Mutating a nanobody against a maleylpyruvate isomerase metal-binding domain

The surface covered here belongs to a mycothiol-dependent maleylpyruvate isomerase metal-binding domain-containing protein from unclassified Chloroflexota. It is built mainly from helices, with loops at one side. Its middle is lined with small residues, mostly alanine and glycine, and has exposed backbone nearby. Around that middle sit a tryptophan, a few greasy side chains, and both acidic and basic residues. A binder therefore meets three kinds of chemistry: small nonpolar patches, backbone that can hydrogen bond, and charges that need partners of opposite sign.

The target sequence is: MTALLERVAESWREFRGSVREDDLARVTSAGWRVRDLLAHVVGWEAETARRLAVFRHDGVQLEPLLPVDEFNSDSVSRYARLSATTLLDELDRTHRALVAEVGSLSDEQLRENGAWAAAIVAGNTFEHYAEHRQELPR

The binder is a nanobody, a single antibody domain that makes contact mostly through three loops, CDR1, CDR2 and CDR3. The starting sequence is: QVQLVESGGGLVQAGGSLRLSCAASGFTIIGAYMYWYRQAPGKEREWVAAIDDDGDFIEYADSVKGRFTISRDNAKNTVYLQMNSLKPEDTAVYYCYVPKQQNYWGQGTQVTVSA

In silico complex, binder last:
């Protein structure tokens, strides 16, 4: 538990610290606006928290709700009208909710089935931020 | 387009060995947890083995522990499952799996263990 949460926290500080409000309209090297990248991260962290809550409560390893491209489009559309300030608030709130869900898992649940829960956390936090590192403005 | 392609399955007598490979394309396995699952006819898919992104965490289902070995070769973008002391109850389709944003599954490779 502690090592996973420390790695999440460290990577979050780097990721979040590389983004400022005035960067959100900038277009990344991949052709996304920074705000669309943030919406993409919000979407997957919210989905991960949902999957972890079901796993904690029912022991079920849910598949992601939608195929990747459809999910990404839905996330961008969902947050498209938020101000930059509100989107950053939502990013922070969603991340805190994910961290809380991780902290609610027992050590046994984190290790279960080859550490599946730890793996989806890793894939949607520090591994995810690393995938987008070169697209970040800072 | 992410793909996982398993190979190395086949028919083998009880007590025999097989080595499965899972070749990844469309992404690098560097930084990814990699899994083997299996599904016997009429049963739910079940976890078999896991290896983390650098190989420091390796775990097996109790039913295969001591007989199966998972490994990774990041340079070849490939994960392996060495299966020794095979039993008829190991008969299944074996799947490679990666839990990223989307769950990626291979098409599977058939392993049949005859008595």
């Amino acid at each position: 538990m502690t090592a996973l949460l420390e790695r999440v926290a460290e990577s979050w500080r780097e990721f979040r610290g590389s983004v400022r409000e005035d960067d959100l309209a900038r277009v990344t090297s991949a052709g996304w606006r920074v705000r669309d990248l943030l919406a993409h991260v919000v979407g997957w962290e919210a989905e991960t928290a949902r999957r972890l809550a079901v796993f904690r409560h029912d022991g079920v390893q849910l598949e992601p709700l939608l195929p990747v491209d459809e999910f990404n489009s839905d996330s961008v559309s969902r947050y498209a009208r938020l101000s930059a300030t509100t989107l950053l608030d939502e990013l922070d709130r969603t991340h805190r909710a994910l961290v809380a869900e991780v902290g609610s898992l027992s050590d046994e649940q984190l290790r279960e089935n080859g550490a599946w829960a730890a793996a989806i956390v890793a894939g949607n936090t520090f591994e995810h931020y690393a995938e987008h590192r070169q697209e970040l403005p800072r | 387009q992410v793909q996982l392609v398993e190979s190395g399955g086949g028919l083998v007598q009880a007590g025999g060995s097989l080595r499965l490979s899972c070749a990844a394309s469309g992404f690098t396995i560097i930084g990814a947890y990699m899994y083997w699952y299996r599904q016997a006819p009429g049963k739910e898919r079940e976890w078999v083995a896991a290896i983390d992104d650098d190989g420091d965490f390796i775990e097996y289902a109790d039913s295969v522990k001591g007989r199966f070995t998972i490994s990774r070769d990041n340079a070849k973008n490939t994960v392996y499952l060495q299966m020794n002391s095979l039993k008829p109850e190991d008969t299944a389709v074996y799947y490679c799996y990666v839990p990223k944003q989307q769950n990626y599954w291979g098409q599977g490779t058939q392993v049949t263990v005859s008595a």

Residues are numbered sequentially along each chain, not by an antibody scheme. The structures and the changes in binding all come from a prediction model's view of the interface; nothing here is measured in the lab.

In the starting model, CDR1 lies over the small residues: Tyr33 rests on target Ala119, and Tyr35 hydrogen bonds to the backbone of target Gly114 and Ala115. In CDR2, Asp53 forms a salt bridge with target Arg7, and Phe57 covers Gly114 and Ala115. CDR3 supplies Tyr97, which meets target Trp116, and Lys100, which pairs with target Glu127 and Glu131. Each round makes one mutation in the parent, the best design so far, and a mutation is kept only if it improves the prediction.

The first round makes the mutation Q102G in CDR3. In the parent, Gln102 lies against target Val68. Removing the side chain brings a predicted gain, so Gly102 joins the parent. The glycine only grazes Trp44, Pro64 and Val68, while binder Tyr104 now rests on Val68. A likely reason is that a polar glutamine suits a greasy valine poorly, and the tyrosine suits it better.

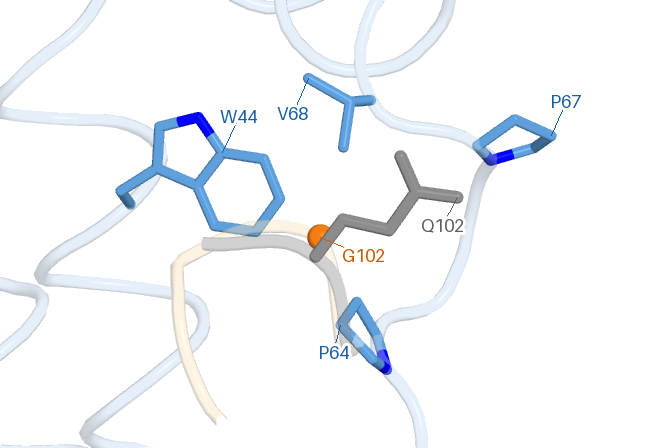
Q102G in close-up, with the old side chain in gray, the new residue in orange and target residues Trp44, Pro64, Pro67 and Val68 in blue. Each close-up shows one of several predicted models, with close polar atoms joined by dashes; the discussion ignores those that don't recur across predictions.

The next round turns to CDR1 with Y33I. Tyr33 sits against target Ala119. The result is a predicted loss, and Tyr33 stays. Isoleucine still touches Ala119, so contact alone does not account for the drop; the missing aromatic ring probably does.

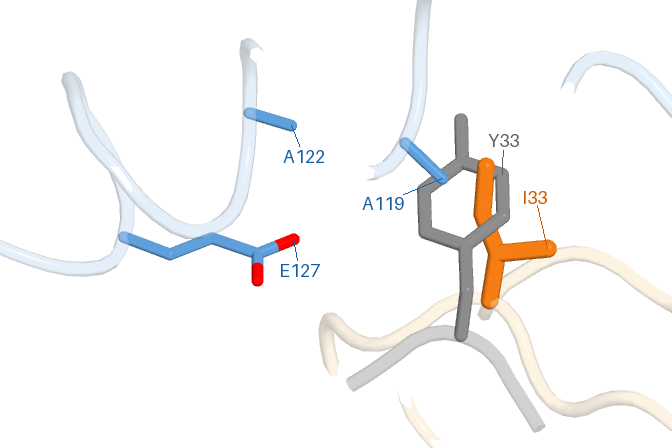
Y33I in close-up, with target residues Ala119, Ala122 and Glu127.

Also in CDR1, the mutation G31L gives a side chain to a position that has none. Gly31 makes only marginal contact with target Glu127. The model reports a predicted gain, and Leu31 is carried forward. Yet the leucine itself makes only slight contact with Glu127 and Glu131, and binder Asp53 now lies near Glu127, a pairing of like charges. The contacts do not explain the improvement.

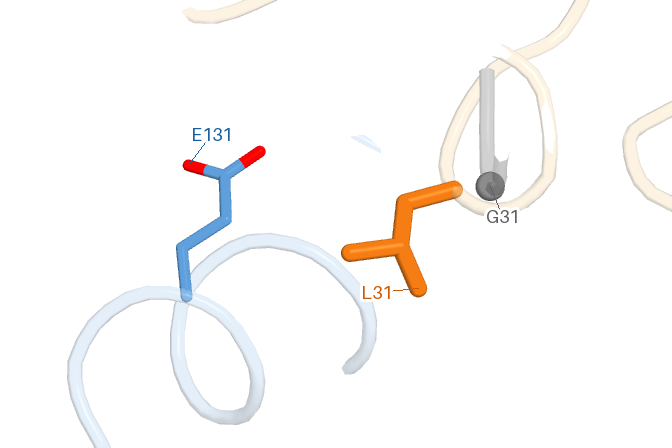
G31L in close-up, with target residue Glu131.

K100R then exchanges one positive side chain for another in CDR3. In the current parent, Lys100 forms a salt bridge with target Glu131. This is a predicted loss, so the lysine remains. Arginine actually pairs with both Glu127 and Glu131, Leu31 settles against Glu127, and Asp53 no longer crowds that glutamate. On paper these contacts look richer, and they leave the loss unexplained.

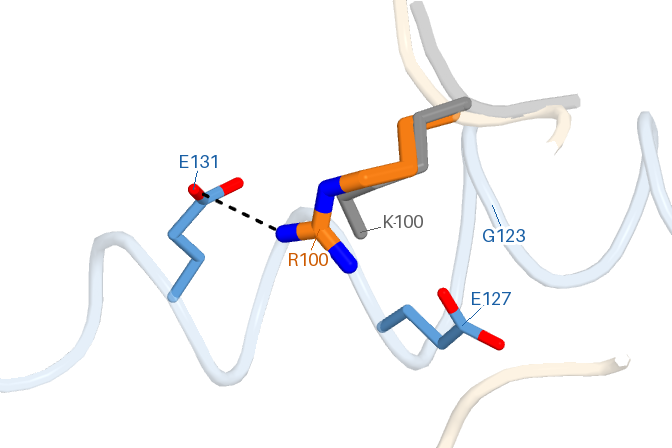
K100R in close-up, with target residues Gly123, Glu127 and Glu131.

At the far end of CDR3, N103D replaces a neutral side chain with an acidic one of similar size. Asn103 hydrogen bonds to the backbone of target Leu62 and lies against Glu63 and Pro64. The mutation earns a predicted gain and enters the parent. Asp103 forms a salt bridge with target Arg51 and keeps its contact with Pro64. Attraction between opposite charges is the likely source of the improvement.

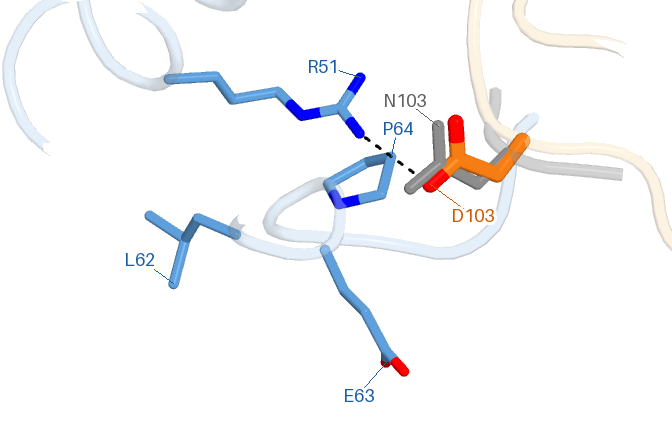
N103D in close-up, with target residues Arg51, Leu62, Glu63 and Pro64.

Y104G strips the side chain from the neighboring CDR3 position, where Tyr104 covers target Val68. A predicted loss follows, and the parent is unchanged. Gly104 has no lasting contact with the target, and a new hydrogen bond from binder Gln101 to target Asn124 does not make up for it. The loss of a large aromatic surface over a greasy valine is the probable cause.

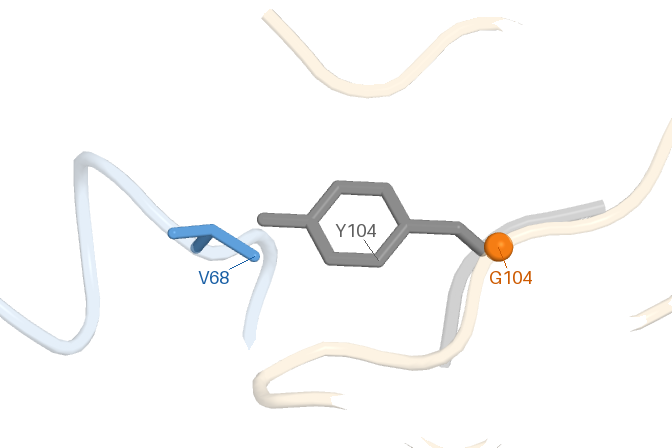
Y104G in close-up, with target residue Val68.

Position 31 is tried again with L31Y, starting from a leucine that only skims target Glu127. The tyrosine gives a predicted loss, and Leu31 is retained. Tyr31 has more to touch, resting on both Glu127 and Ala130, so the contacts do not show why it does worse. Added contact is evidently not enough at this position.

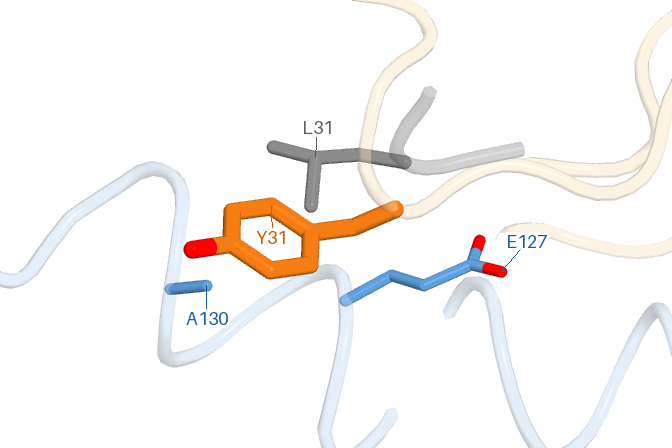
L31Y in close-up, with target residues Glu127 and Ala130.

D103W puts a bulky aromatic where Asp103 pairs with target Arg51 and touches Pro64. The outcome is a large predicted loss, and the aspartate stays. Trp103 lies on Glu63 and Pro64 but cannot form the salt bridge. Binder Tyr97 also loses both its hydrogen bond and its packing with target Trp116. The tryptophan's size probably disturbs the loop, though the missing charge may contribute as well.

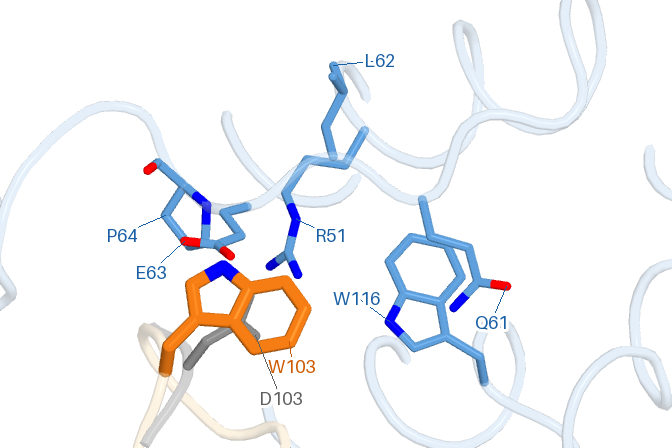
D103W in close-up, with target residues Arg51, Gln61, Leu62, Glu63, Pro64 and Trp116.

With Y33F, the CDR1 tyrosine loses only its hydroxyl group. Tyr33 now rests on target Ala119 and Ala122. The round ends in a predicted tie, and the parent keeps its tyrosine. Phe33 covers the same two alanines. Set beside the isoleucine result, this suggests that the aromatic ring matters here and the hydroxyl adds little.

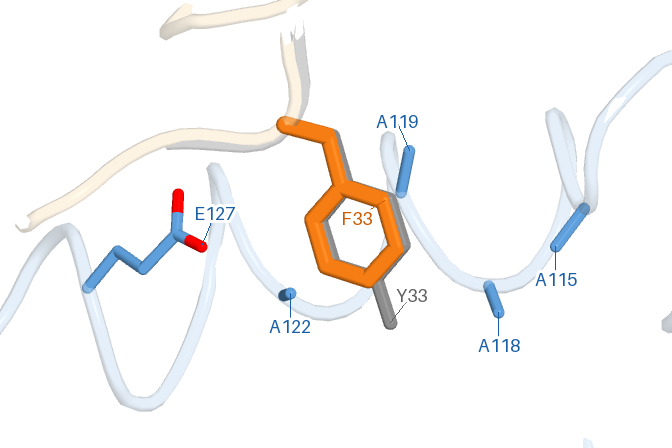
Y33F in close-up, with target residues Ala115, Ala118, Ala119, Ala122 and Glu127.

Q101Y changes a busy CDR3 residue. Gln101 lies against target Trp44 and His128, and its side chain hydrogen bonds to the backbone of Gly123. Here the model gives a predicted loss, and the glutamine is kept. Tyr101 holds on to Trp44 and His128, adds His40 and a hydrogen bond to Glu131, and bonds to Gly123 backbone to backbone. Nothing in that list explains the setback; the larger side chain may simply fit less well.

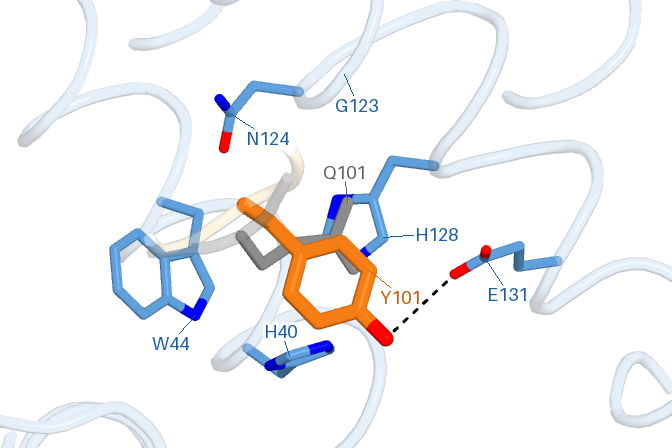
Q101Y in close-up, with target residues His40, Trp44, Gly123, Asn124, His128 and Glu131.

Y35N tests the CDR1 tyrosine that hydrogen bonds to the backbone of target Gly114, Ala115 and Trp116 while resting on Gly114 and Ala119. It causes a large predicted loss, and Tyr35 stays. Asn35 only brushes Gly114, although Leu31 now leans on Glu127. Asparagine is polar but much smaller, and it probably cannot replace the tyrosine's combination of reach and aromatic surface.

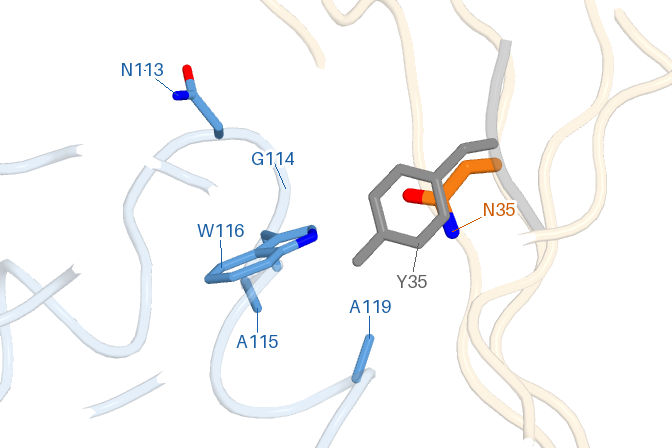
Y35N in close-up, with target residues Asn113, Gly114, Ala115, Trp116 and Ala119.

Y97F again removes a single hydroxyl, this time in CDR3, where Tyr97 both hydrogen bonds to target Trp116 and lies against it. The consequence is a large predicted loss, and the parent stands. Phe97 hardly meets Trp116 at all. Phenylalanine's side chain cannot hydrogen bond, so that bond probably holds the aromatic contact in place.

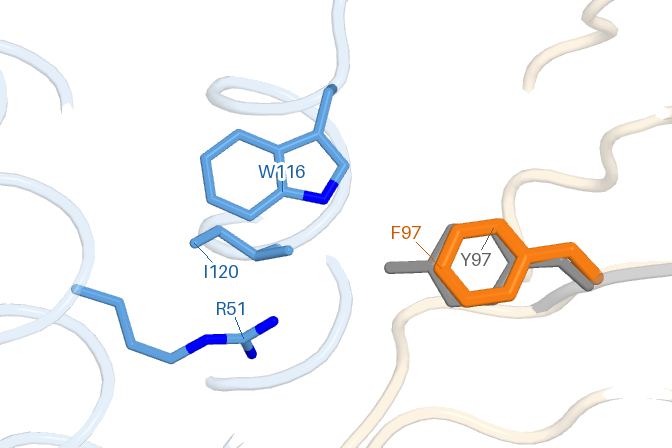
Y97F in close-up, with target residues Arg51, Trp116 and Ile120.

K100P removes the positive charge that pairs with target Glu131. The model returns a predicted loss, and Lys100 remains. Pro100 rests on Gly123, and binder Ile29 moves onto Glu127, Ala130 and Glu131. In exchange, Asp53 loses its salt bridge with Arg7, though also its closeness to Glu127, and Gln101 loses its hydrogen bond to the backbone of Gly123. Losing a charge that faces acidic residues is a plausible cause, but the wider shifts blur the picture.

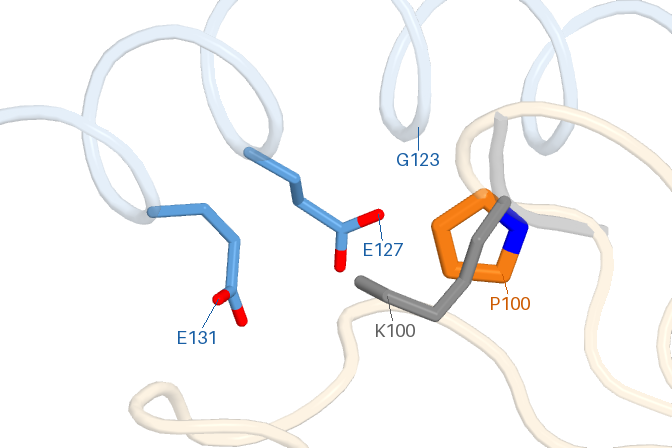
K100P in close-up, with target residues Gly123, Glu127 and Glu131.

D103H returns to the position that pairs with target Arg51 and touches Pro64. It comes out as a predicted tie, and the aspartate is kept. His103 gives up the salt bridge but lies against Glu63, Pro64 and Trp116. Around it, Lys100 gains a salt bridge with Glu127, Pro99 shifts from Ala119 to Trp116, the backbone of Gln101 hydrogen bonds to Arg51, and Gln101 and Tyr104 lose their packing on His128 and Val68. The new contacts may offset the lost ones.

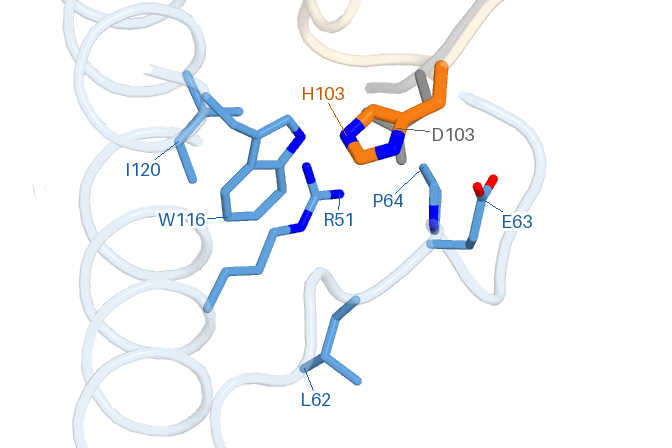
D103H in close-up, with target residues Arg51, Leu62, Glu63, Pro64, Trp116 and Ile120.

P99A trims a CDR3 side chain that rests on target Ala119 and Ile120. That brings a predicted loss, and Pro99 stays. Alanine touches the same two residues, but it is smaller and probably covers them less fully.

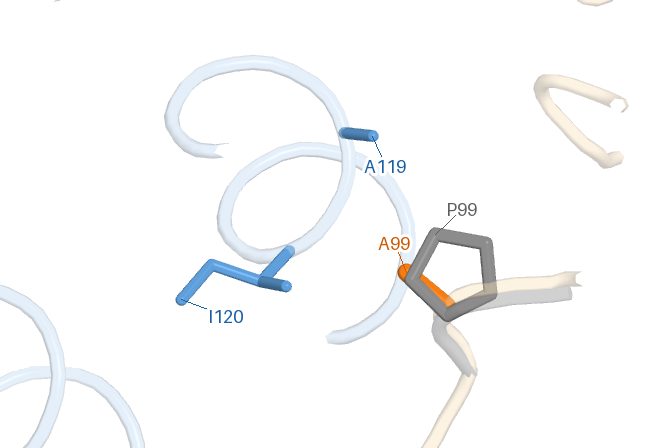
P99A in close-up, with target residues Ala119 and Ile120.

P99V tries a branched, nonpolar side chain at the same place, against the same Ala119 and Ile120. This round yields a predicted gain, and Val99 enters the parent. Valine keeps both contacts. Tyr33 now also reaches Ala118, and the backbone of Lys100 hydrogen bonds to Asn124, while Tyr104 no longer packs on Val68. Valine offers more greasy surface than alanine, which fits both results, though its edge over proline may owe more to the shifts around it.

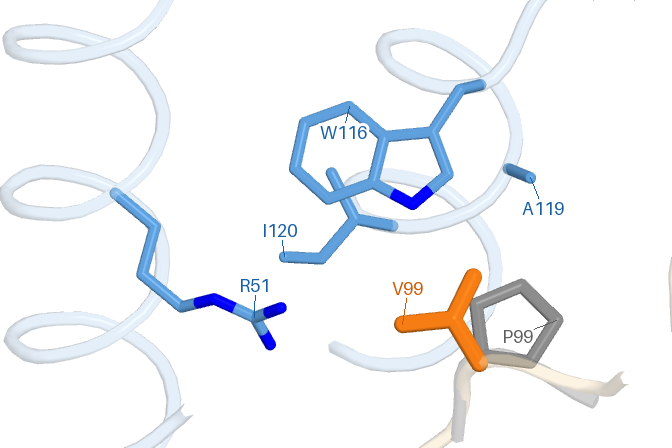
P99V in close-up, with target residues Arg51, Trp116, Ala119 and Ile120.

This last parent is the best design overall. It carries G31L, P99V, Q102G and N103D, shows a large predicted gain over the start, and has an interface the model places with confidence. Its sequence is: QVQLVESGGGLVQAGGSLRLSCAASGFTIILAYMYWYRQAPGKEREWVAAIDDDGDFIEYADSVKGRFTISRDNAKNTVYLQMNSLKPEDTAVYYCYVVKQGDYWGQGTQVTVSA

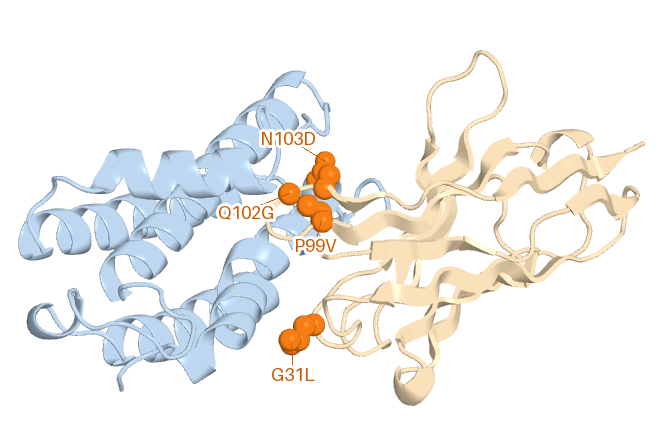
The whole final complex, with the target in pale blue, the binder in pale orange and the side chains that differ from the start as orange spheres.

For this target, the predictions favor a binder anchored by tyrosines. Position 35 needs one that can reach the backbone around Gly114 to Trp116, and position 97 needs one whose hydroxyl can bond to Trp116; changing either gives the largest predicted losses, along with tryptophan at 103. Position 33 wants an aromatic ring over the alanines, with or without a hydroxyl. Position 99 favors a compact greasy side chain, with valine ahead of proline and proline ahead of alanine. Lysine at 100, facing Glu127 and Glu131, is preferred to arginine or proline, so charge alone does not settle that choice. At 103, aspartate can pair with Arg51 and beats asparagine, but histidine ties with it, so the salt bridge is helpful rather than strictly required. Glutamine is favored at 101, glycine at 102 and leucine at 31, the last without a clear reason from the contacts. Tyr104 is better than glycine in the one comparison made, although its contact with Val68 is absent from the final model. Asp53 pairs with Arg7 but sits near Glu127, and it was never mutated, so its worth remains open. What the predictions advise against is trimming the tyrosines at 35 and 97, forcing a bulky ring into 103, and assuming that more contacts mean tighter binding.